Edits to an antibody Fv against a MoaD/ThiS family protein

The target is a MoaD/ThiS family protein from Micrococcales: MPQIRVRFFAAAREAFGTKESTAAASTIDELMTTLTKDASTEATTVISRSSFLVNAVAATDPQAPLSEGDTVDVLPPFAGG

The starting Fv, with heavy (HC) and light (LC) chains each numbered sequentially: VH: QVQLQESGPGLVKPSETLSLTCTVSGFNIKDYHIHWVRQAPGKGLEWLGVIDGLGKALYNTPFTSRLTISVDTSKNQFSLKLSSVTAADTAVYYCARGLWDWMDHWGQGTLVTVSS VL: EIVLTQSPDFQSVTPKEKVTITCRASQSVSKLLHWYQQKPDQSPKLLIKHASTLESGIPSRFSGSGSGTDFTLTINSLEAEDAATYYCQQINRLPWTFGQGTKLEIK

Computed backbone of the complex, before any changes:
Amino acid sequence: MPQIRVRFFAAAREAFGTKESTAAASTIDELMTTLTKDASTEATTVISRSSFLVNAVAATDPQAPLSEGDTVDVLPPFAGG
Amino acid sequence: QVQLQESGPGLVKPSETLSLTCTVSGFNIKDYHIHWVRQAPGKGLEWLGVIDGLGKALYNTPFTSRLTISVDTSKNQFSLKLSSVTAADTAVYYCARGLWDWMDHWGQGTLVTVSS
Amino acid sequence: EIVLTQSPDFQSVTPKEKVTITCRASQSVSKLLHWYQQKPDQSPKLLIKHASTLESGIPSRFSGSGSGTDFTLTINSLEAEDAATYYCQQINRLPWTFGQGTKLEIK
Repeated sequence: MPQIRVRFFAAAREAFGTKESTAAASTIDELMTTLTKDASTEATTVISRSSFLVNAVAATDPQAPLSEGDTVDVLPPFAGG
Repeated sequence: QVQLQESGPGLVKPSETLSLTCTVSGFNIKDYHIHWVRQAPGKGLEWLGVIDGLGKALYNTPFTSRLTISVDTSKNQFSLKLSSVTAADTAVYYCARGLWDWMDHWGQGTLVTVSS
Repeated sequence: EIVLTQSPDFQSVTPKEKVTITCRASQSVSKLLHWYQQKPDQSPKLLIKHASTLESGIPSRFSGSGSGTDFTLTINSLEAEDAATYYCQQINRLPWTFGQGTKLEIK
């Protein structure tokens, strides 16, 4: 199971109480499940609405594979202006 | 009403540090991100970086050694510092509000000239 | 770094005509591309998000299309106030980059 470095931004950073974490996941979908497993309702909502970068590249397919040591940036949406 | 205003010195000497401030109002900075973009005279737009309201930033790679973007949440102020400037850093500097990916409100920009 | 190449660099245009500007990416950016308008001596203004989504308050004569590497901004029935420089921006891979710009002037 790949170990993923996760960096949290904006509302995700606030909801998780940290700027970074690690998680085991093989895909973005699995990462979302892992991150929300023991998370608050607020953190779960933030993750479900977030966009992700994998090694600085936008992740457009939630089934795309992750590799050991990949960095995932969690970028929550915000209220549109 | 959403407002962003850049401020700072118009003239900076080579090798010194360019320092700019972006003061924002009309929105909660925790809900948005601030980008810095510059435009050399007669040239196109260059993205410098983005910061969230909690101080987490992403930088354009060539600038990672010289550029610092920061926030003072108590003052609704974002700051840009660019060290070791040269004439190539002469540009209009903008701050802009938006998401990580787009910028929906822009400041009016401030010209910084790097000259002896 | 993803390079965005716009065409044309410059175009002299007549009011009421249809204008098409293209943006080509050096590698796929999916639909993760935005368009901005910059009028002379003004800051840029967001027109279109994610290739085709019109920003609130932007006139419906503006539209965008494309995916992957080839993108188009279209102005149906050009107006005089549309004289400006137009930039595409990709957000598929850091660093986020802009095209070199396309300048439209009124004949």

All structures here are modeled, and every statement about binding is a prediction from them, not a measurement.

The first variant makes HC H33F in CDR-H1, and predicted affinity is essentially unchanged. The histidine only grazes target Ala10, Pro76 and Phe78, while phenylalanine rests against Phe9, Ala10, Leu75 and Phe78. The contacts don't explain why this fuller packing brings no gain. The start remains the best design so far.

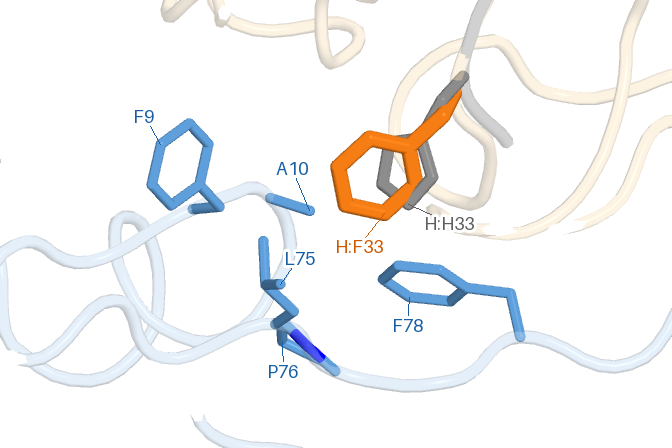
HC H33F, with the old side chain in gray, the new one in orange, and target Phe9, Ala10, Leu75, Pro76 and Phe78 in blue. Dashes in these pictures mark polar contacts in a single prediction; the description keeps to bonds found in a majority of the models.

With LC N92D in CDR-L3, predicted affinity is lower. Asn92 makes a backbone-to-backbone hydrogen bond with target Ala58, and the variant cannot be placed reliably. Aspartate could make the same bond, so the likelier problem is a charge beside nonpolar target Val57 and Ala58. Asn92 stays.

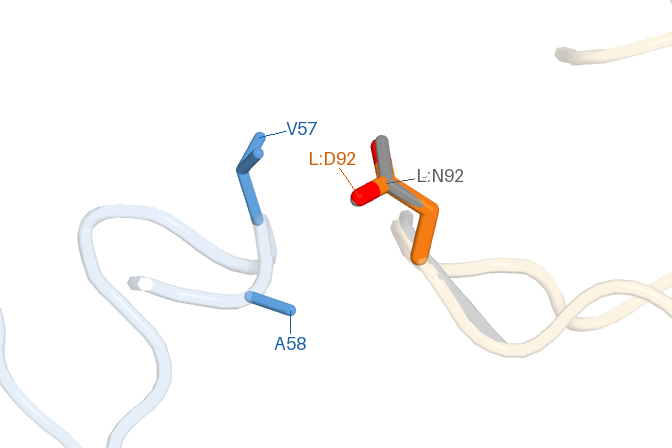
LC N92D laid onto the earlier design's pose, beside target Val57 and Ala58.

Pairing HC G55D with HC K56Y in CDR-H2 leaves predicted affinity about level. Position 55 only brushes target Arg13 either way. Tyrosine keeps the lysine's contact with target Phe9 and removes a positive charge near target Arg7, but that relief seems insufficient in this pair. Neither edit is kept.

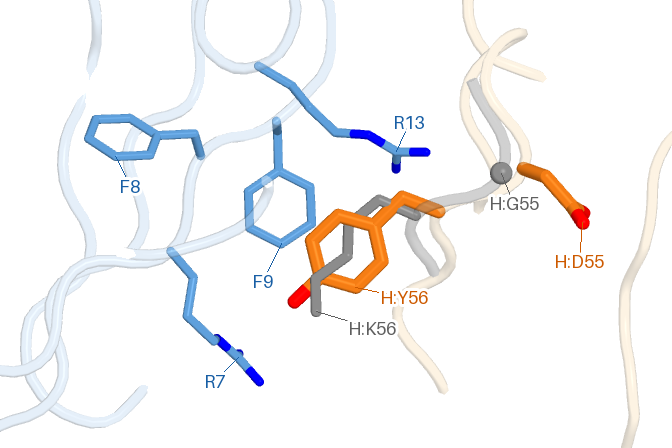
HC G55D and K56Y with target Arg7, Phe8, Phe9 and Arg13.

HC W100L in CDR-H3 is computed to be unfavorable. Tryptophan lies against target Phe9 and Leu75, whereas the leucine variant has no dependable binding geometry. Leucine is hydrophobic too, but probably too small to replace the indole, so Trp100 is retained.

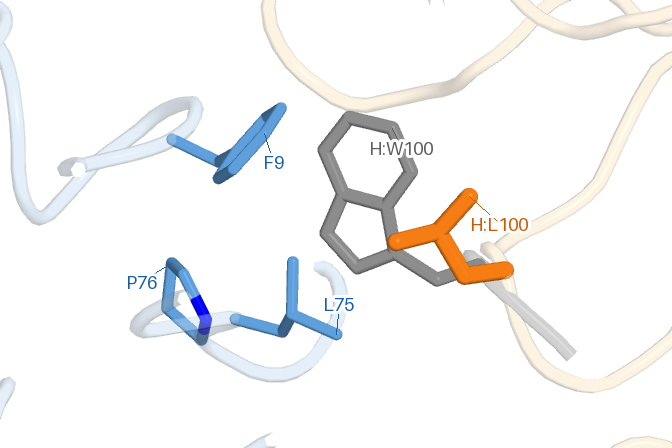
HC W100L with target Phe9, Leu75 and Pro76.

After LC R93L in CDR-L3, predicted affinity decreases, and the edit is dropped. Arg93 leans on target Val57, presumably through its aliphatic stem. Leucine might seem a natural partner for valine, but the variant's placement is uncertain, and the contacts leave the loss unexplained.

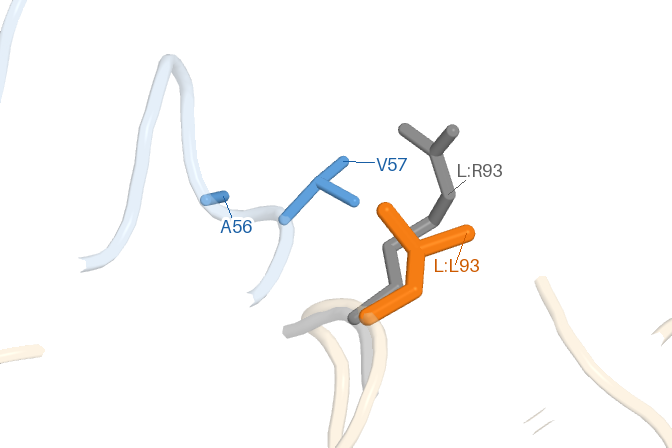
LC R93L beside target Ala56 and Val57.

Combining HC H33W with LC L94Y gives lower predicted affinity. HC His33 makes only glancing contact, while LC Leu94 sits against target Leu53 and Ala56 and shares a backbone hydrogen bond with Ala56. No trustworthy pose emerges for the variant. The larger rings may crowd the interface, though neither can be blamed alone, and both are discarded.

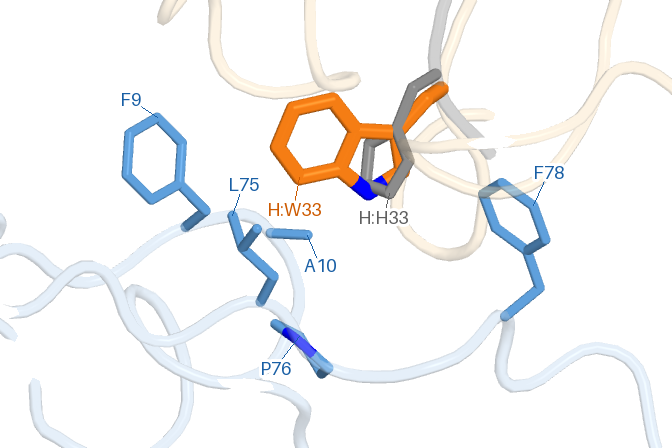
HC H33W among target Phe9, Ala10, Leu75, Pro76 and Phe78.

For HC L99D in CDR-H3, predicted affinity decreases. Leu99 covers target Pro77 and Phe78, and the aspartate variant's contacts cannot be assigned with confidence. A carboxylate would probably shed water against these rings without finding a polar partner. Leucine stays.

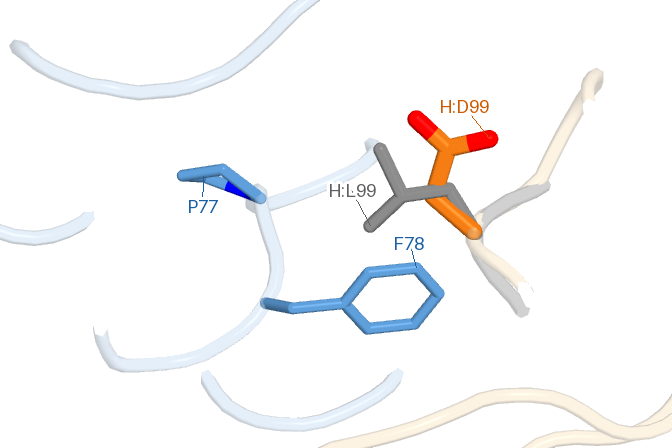
HC L99D next to target Pro77 and Phe78.

HC L54D and HC W100Y together are computed to be unfavorable, and neither is carried forward. Leu54, in CDR-H2, contacts target Ala10 and Arg13 and hydrogen bonds to Arg13 through its backbone, while Trp100 meets target Phe9 and Leu75. The new pose is unreliable. Lost nonpolar surface at either position could be responsible.

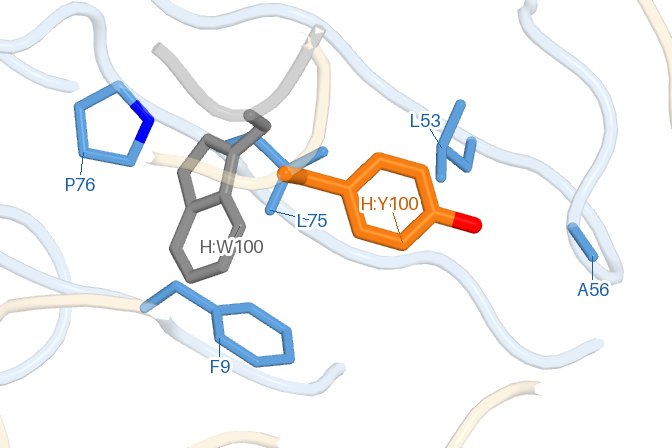
HC W100Y with target Phe9, Leu53, Ala56, Leu75 and Pro76.

When HC L54R is made alone, predicted affinity is lower. The leucine lying against target Ala10 and Arg13 gives way to a long cation, and the model settles on no clear arrangement. Repulsion from Arg13 is possible, but variants with either charge here fare worse, suggesting a preference for nonpolar packing. Leu54 remains.

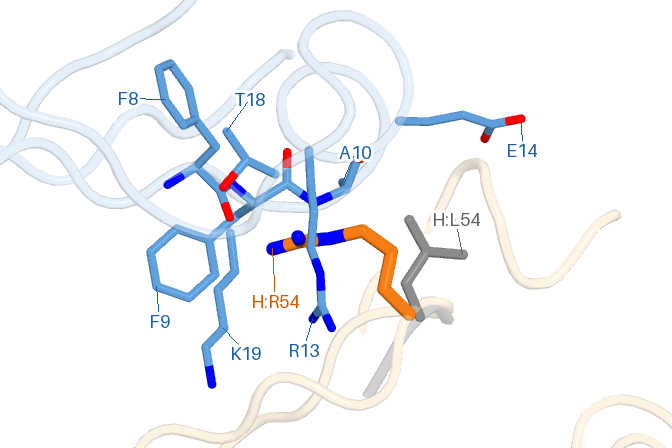
HC L54R laid onto the earlier design's pose, near target Phe9, Ala10, Arg13 and Glu14.

With HC K56D, predicted affinity increases. Lysine holds a positive charge close to target Arg7. Aspartate removes it, keeps the contact with target Phe9 and forms a salt bridge with target Arg13. Elsewhere, HC Trp100 gains a hydrogen bond to the backbone of target Pro76, and HC Leu99 loses contact with target Phe78. Since the earlier tyrosine variant also removes the lysine without benefit, the salt bridge probably matters most. This becomes the best design so far.

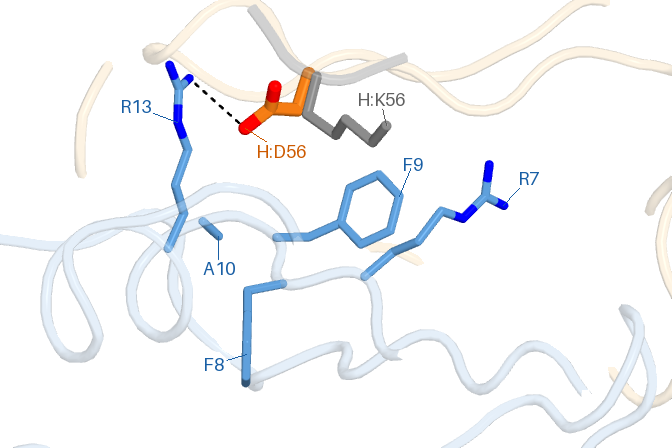
HC K56D with target Arg7, Phe9, Ala10 and Arg13.

Adding HC G53Y in CDR-H2 makes predicted affinity much higher. Glycine scarcely reaches target Ala79, whereas tyrosine packs against Glu14 and Ala79 and hydrogen bonds to Glu14. The ring appears to fill vacant space while offering the carboxylate a polar partner. Tyr53 joins Asp56 in the best design so far.

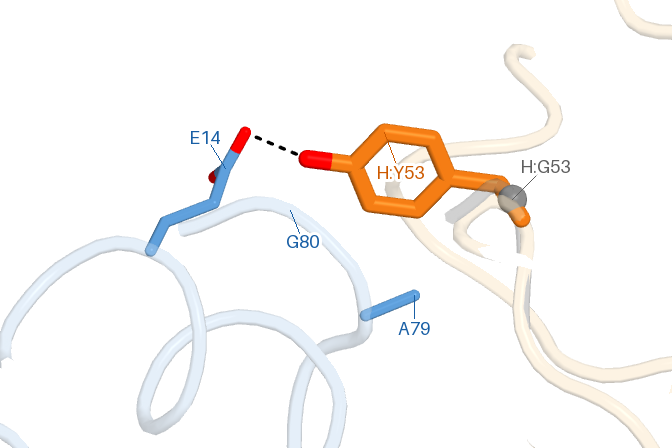
HC G53Y with target Glu14, Ala79 and Gly80.

On that background, HC W100I is computed to be strongly unfavorable. Isoleucine still touches target Leu75 but gives up tryptophan's contact with Phe9 and its hydrogen bond to Pro76. HC Leu58 also loses target Leu75, and HC Leu99 loses target Pro77, suggesting that a short, branched side chain unsettles the surrounding packing. Trp100 is kept.

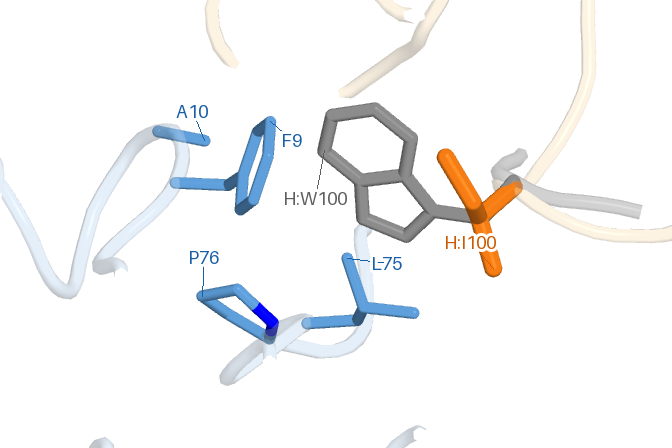
HC W100I among target Phe9, Ala10, Leu75 and Pro76.

A variant carrying HC W100Y and LC N92L has lower predicted affinity and is set aside. Tyrosine preserves the packing with target Phe9 and Leu75 but not the hydrogen bond to Pro76. LC Leu92 keeps the backbone bond to target Ala58 and adds contact with Val57, while LC Trp96 loses target Leu53. Replacing the indole is a plausible cause, but the two edits aren't separated.

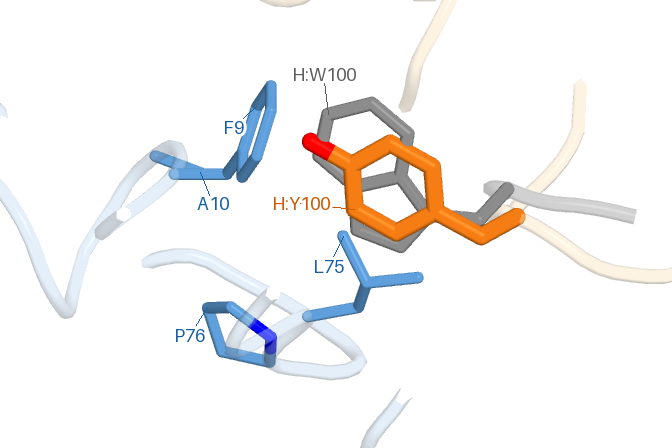
HC W100Y beside target Phe9, Ala10, Leu75 and Pro76.

HC D31Y in CDR-H1 is computed to be neutral. Aspartate skims target Phe78, Ala79 and Gly80, and tyrosine settles onto Phe78 and Gly80. This glycine-rich tail of the target may be too mobile to reward extra packing. Asp31 stays.

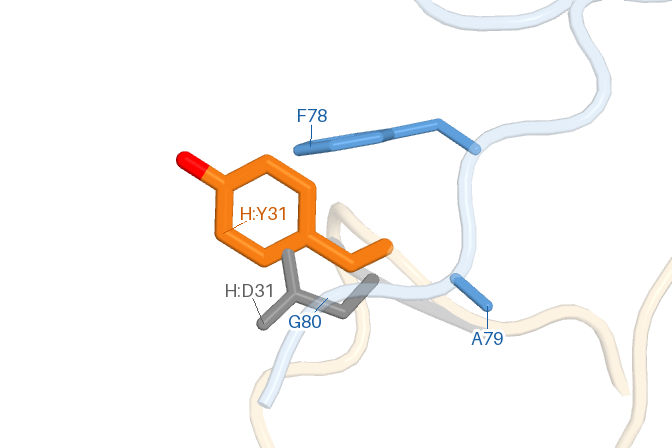
HC D31Y along target Phe78, Ala79 and Gly80.

With HC Y53W, predicted affinity holds roughly steady. Tryptophan trades tyrosine's contacts with target Glu14 and Ala79, including the hydrogen bond, for packing against Ala10. That suggests aromatic bulk matters more here than the particular bond. The best design so far keeps Tyr53.

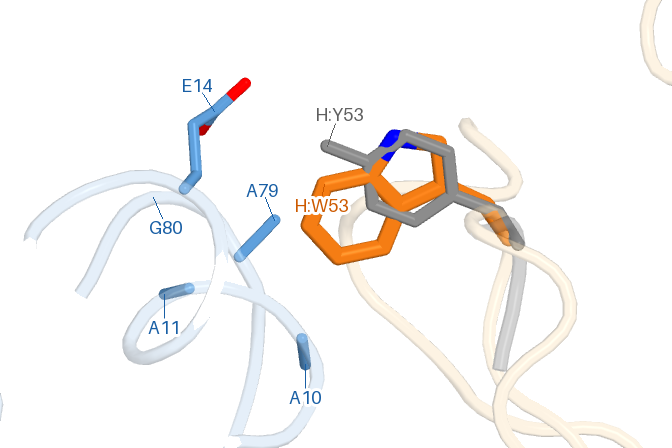
HC Y53W with target Ala10, Ala11, Glu14, Ala79 and Gly80.

When HC H33F is combined with LC N92M, predicted affinity increases. Phenylalanine replaces histidine's marginal contacts with packing against target Phe9, Ala10 and Leu75. Methionine retains the backbone bond to target Ala58 and extends its flexible, nonpolar side chain to Thr60. HC Trp100 gains target Ser51 but loses Phe9 and the Pro76 hydrogen bond, so neither of those seems essential, and LC Trp96 loses target Leu53. H33F alone is neutral on the starting design, but the background now differs and N92M is never tried alone, so the credit goes to the pair. Both are carried forward.

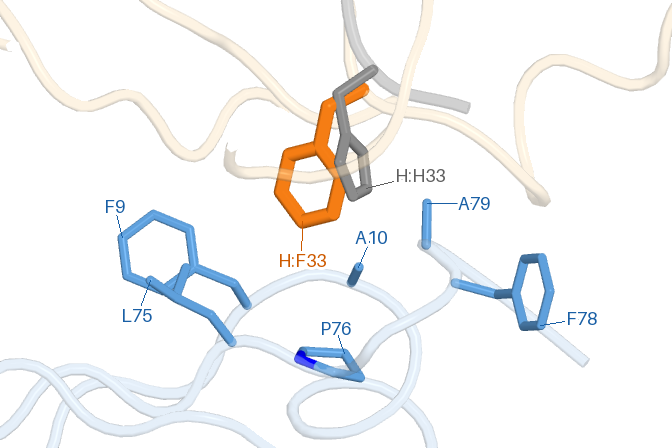
HC H33F with target Phe9, Ala10, Leu75, Pro76, Phe78 and Ala79.

HC D31N leaves predicted affinity about the same and is not adopted. In the best design so far, Asp31 shares a backbone hydrogen bond with target Ala79, while asparagine only brushes Phe78. Neither that bond nor the charge appears to count for much.

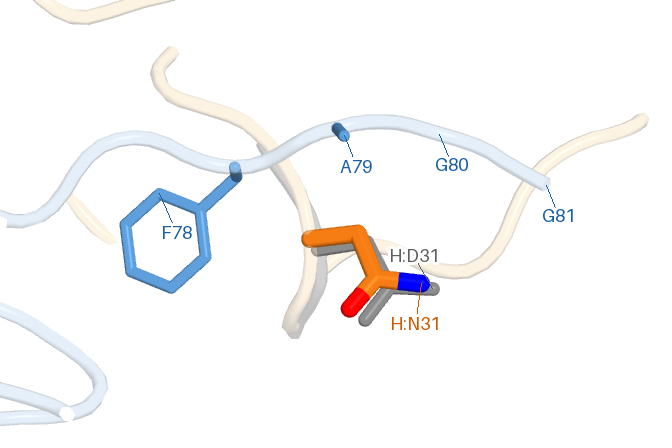
HC D31N near target Phe78, Ala79, Gly80 and Gly81.

The best design overall carries HC H33F, G53Y and K56D plus LC N92M, with a confidently modeled interface and much higher predicted affinity than the start: VH: QVQLQESGPGLVKPSETLSLTCTVSGFNIKDYFIHWVRQAPGKGLEWLGVIDYLGDALYNTPFTSRLTISVDTSKNQFSLKLSSVTAADTAVYYCARGLWDWMDHWGQGTLVTVSS VL: EIVLTQSPDFQSVTPKEKVTITCRASQSVSKLLHWYQQKPDQSPKLLIKHASTLESGIPSRFSGSGSGTDFTLTINSLEAEDAATYYCQQIMRLPWTFGQGTKLEIK

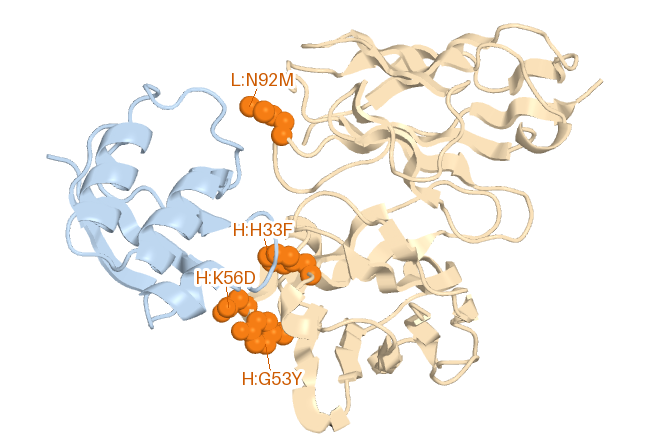
The whole final complex, with the target in pale blue, the binder in pale orange, and side chains that differ from the start as orange spheres.

The predictions favor a binder that covers the target's nonpolar surface around Phe9, Ala10, Leu75, Pro77 and Phe78, using tryptophan at HC 100 and leucines at HC 54 and 99, alongside the untested HC Leu58. Beside target Arg13 and Glu14, they favor a large aromatic at HC 53 and an aspartate at HC 56 that can pair with the arginine. Phenylalanine at HC 33 and methionine at LC 92 are favored as a pair. LC 92 to 94 hold the target's Ala56 to Ala58 loop through backbone hydrogen bonds and packing, with LC Arg93 and Leu94 best left in place.

By the same predictions, avoid smaller aliphatic residues at HC 100, charge at HC 54, aspartate at HC 99 or LC 92, leucine at LC 93, and bulky rings at HC 33 and LC 94 together. HC 31 tolerates both substitutions tried, with no clear gain in predicted affinity.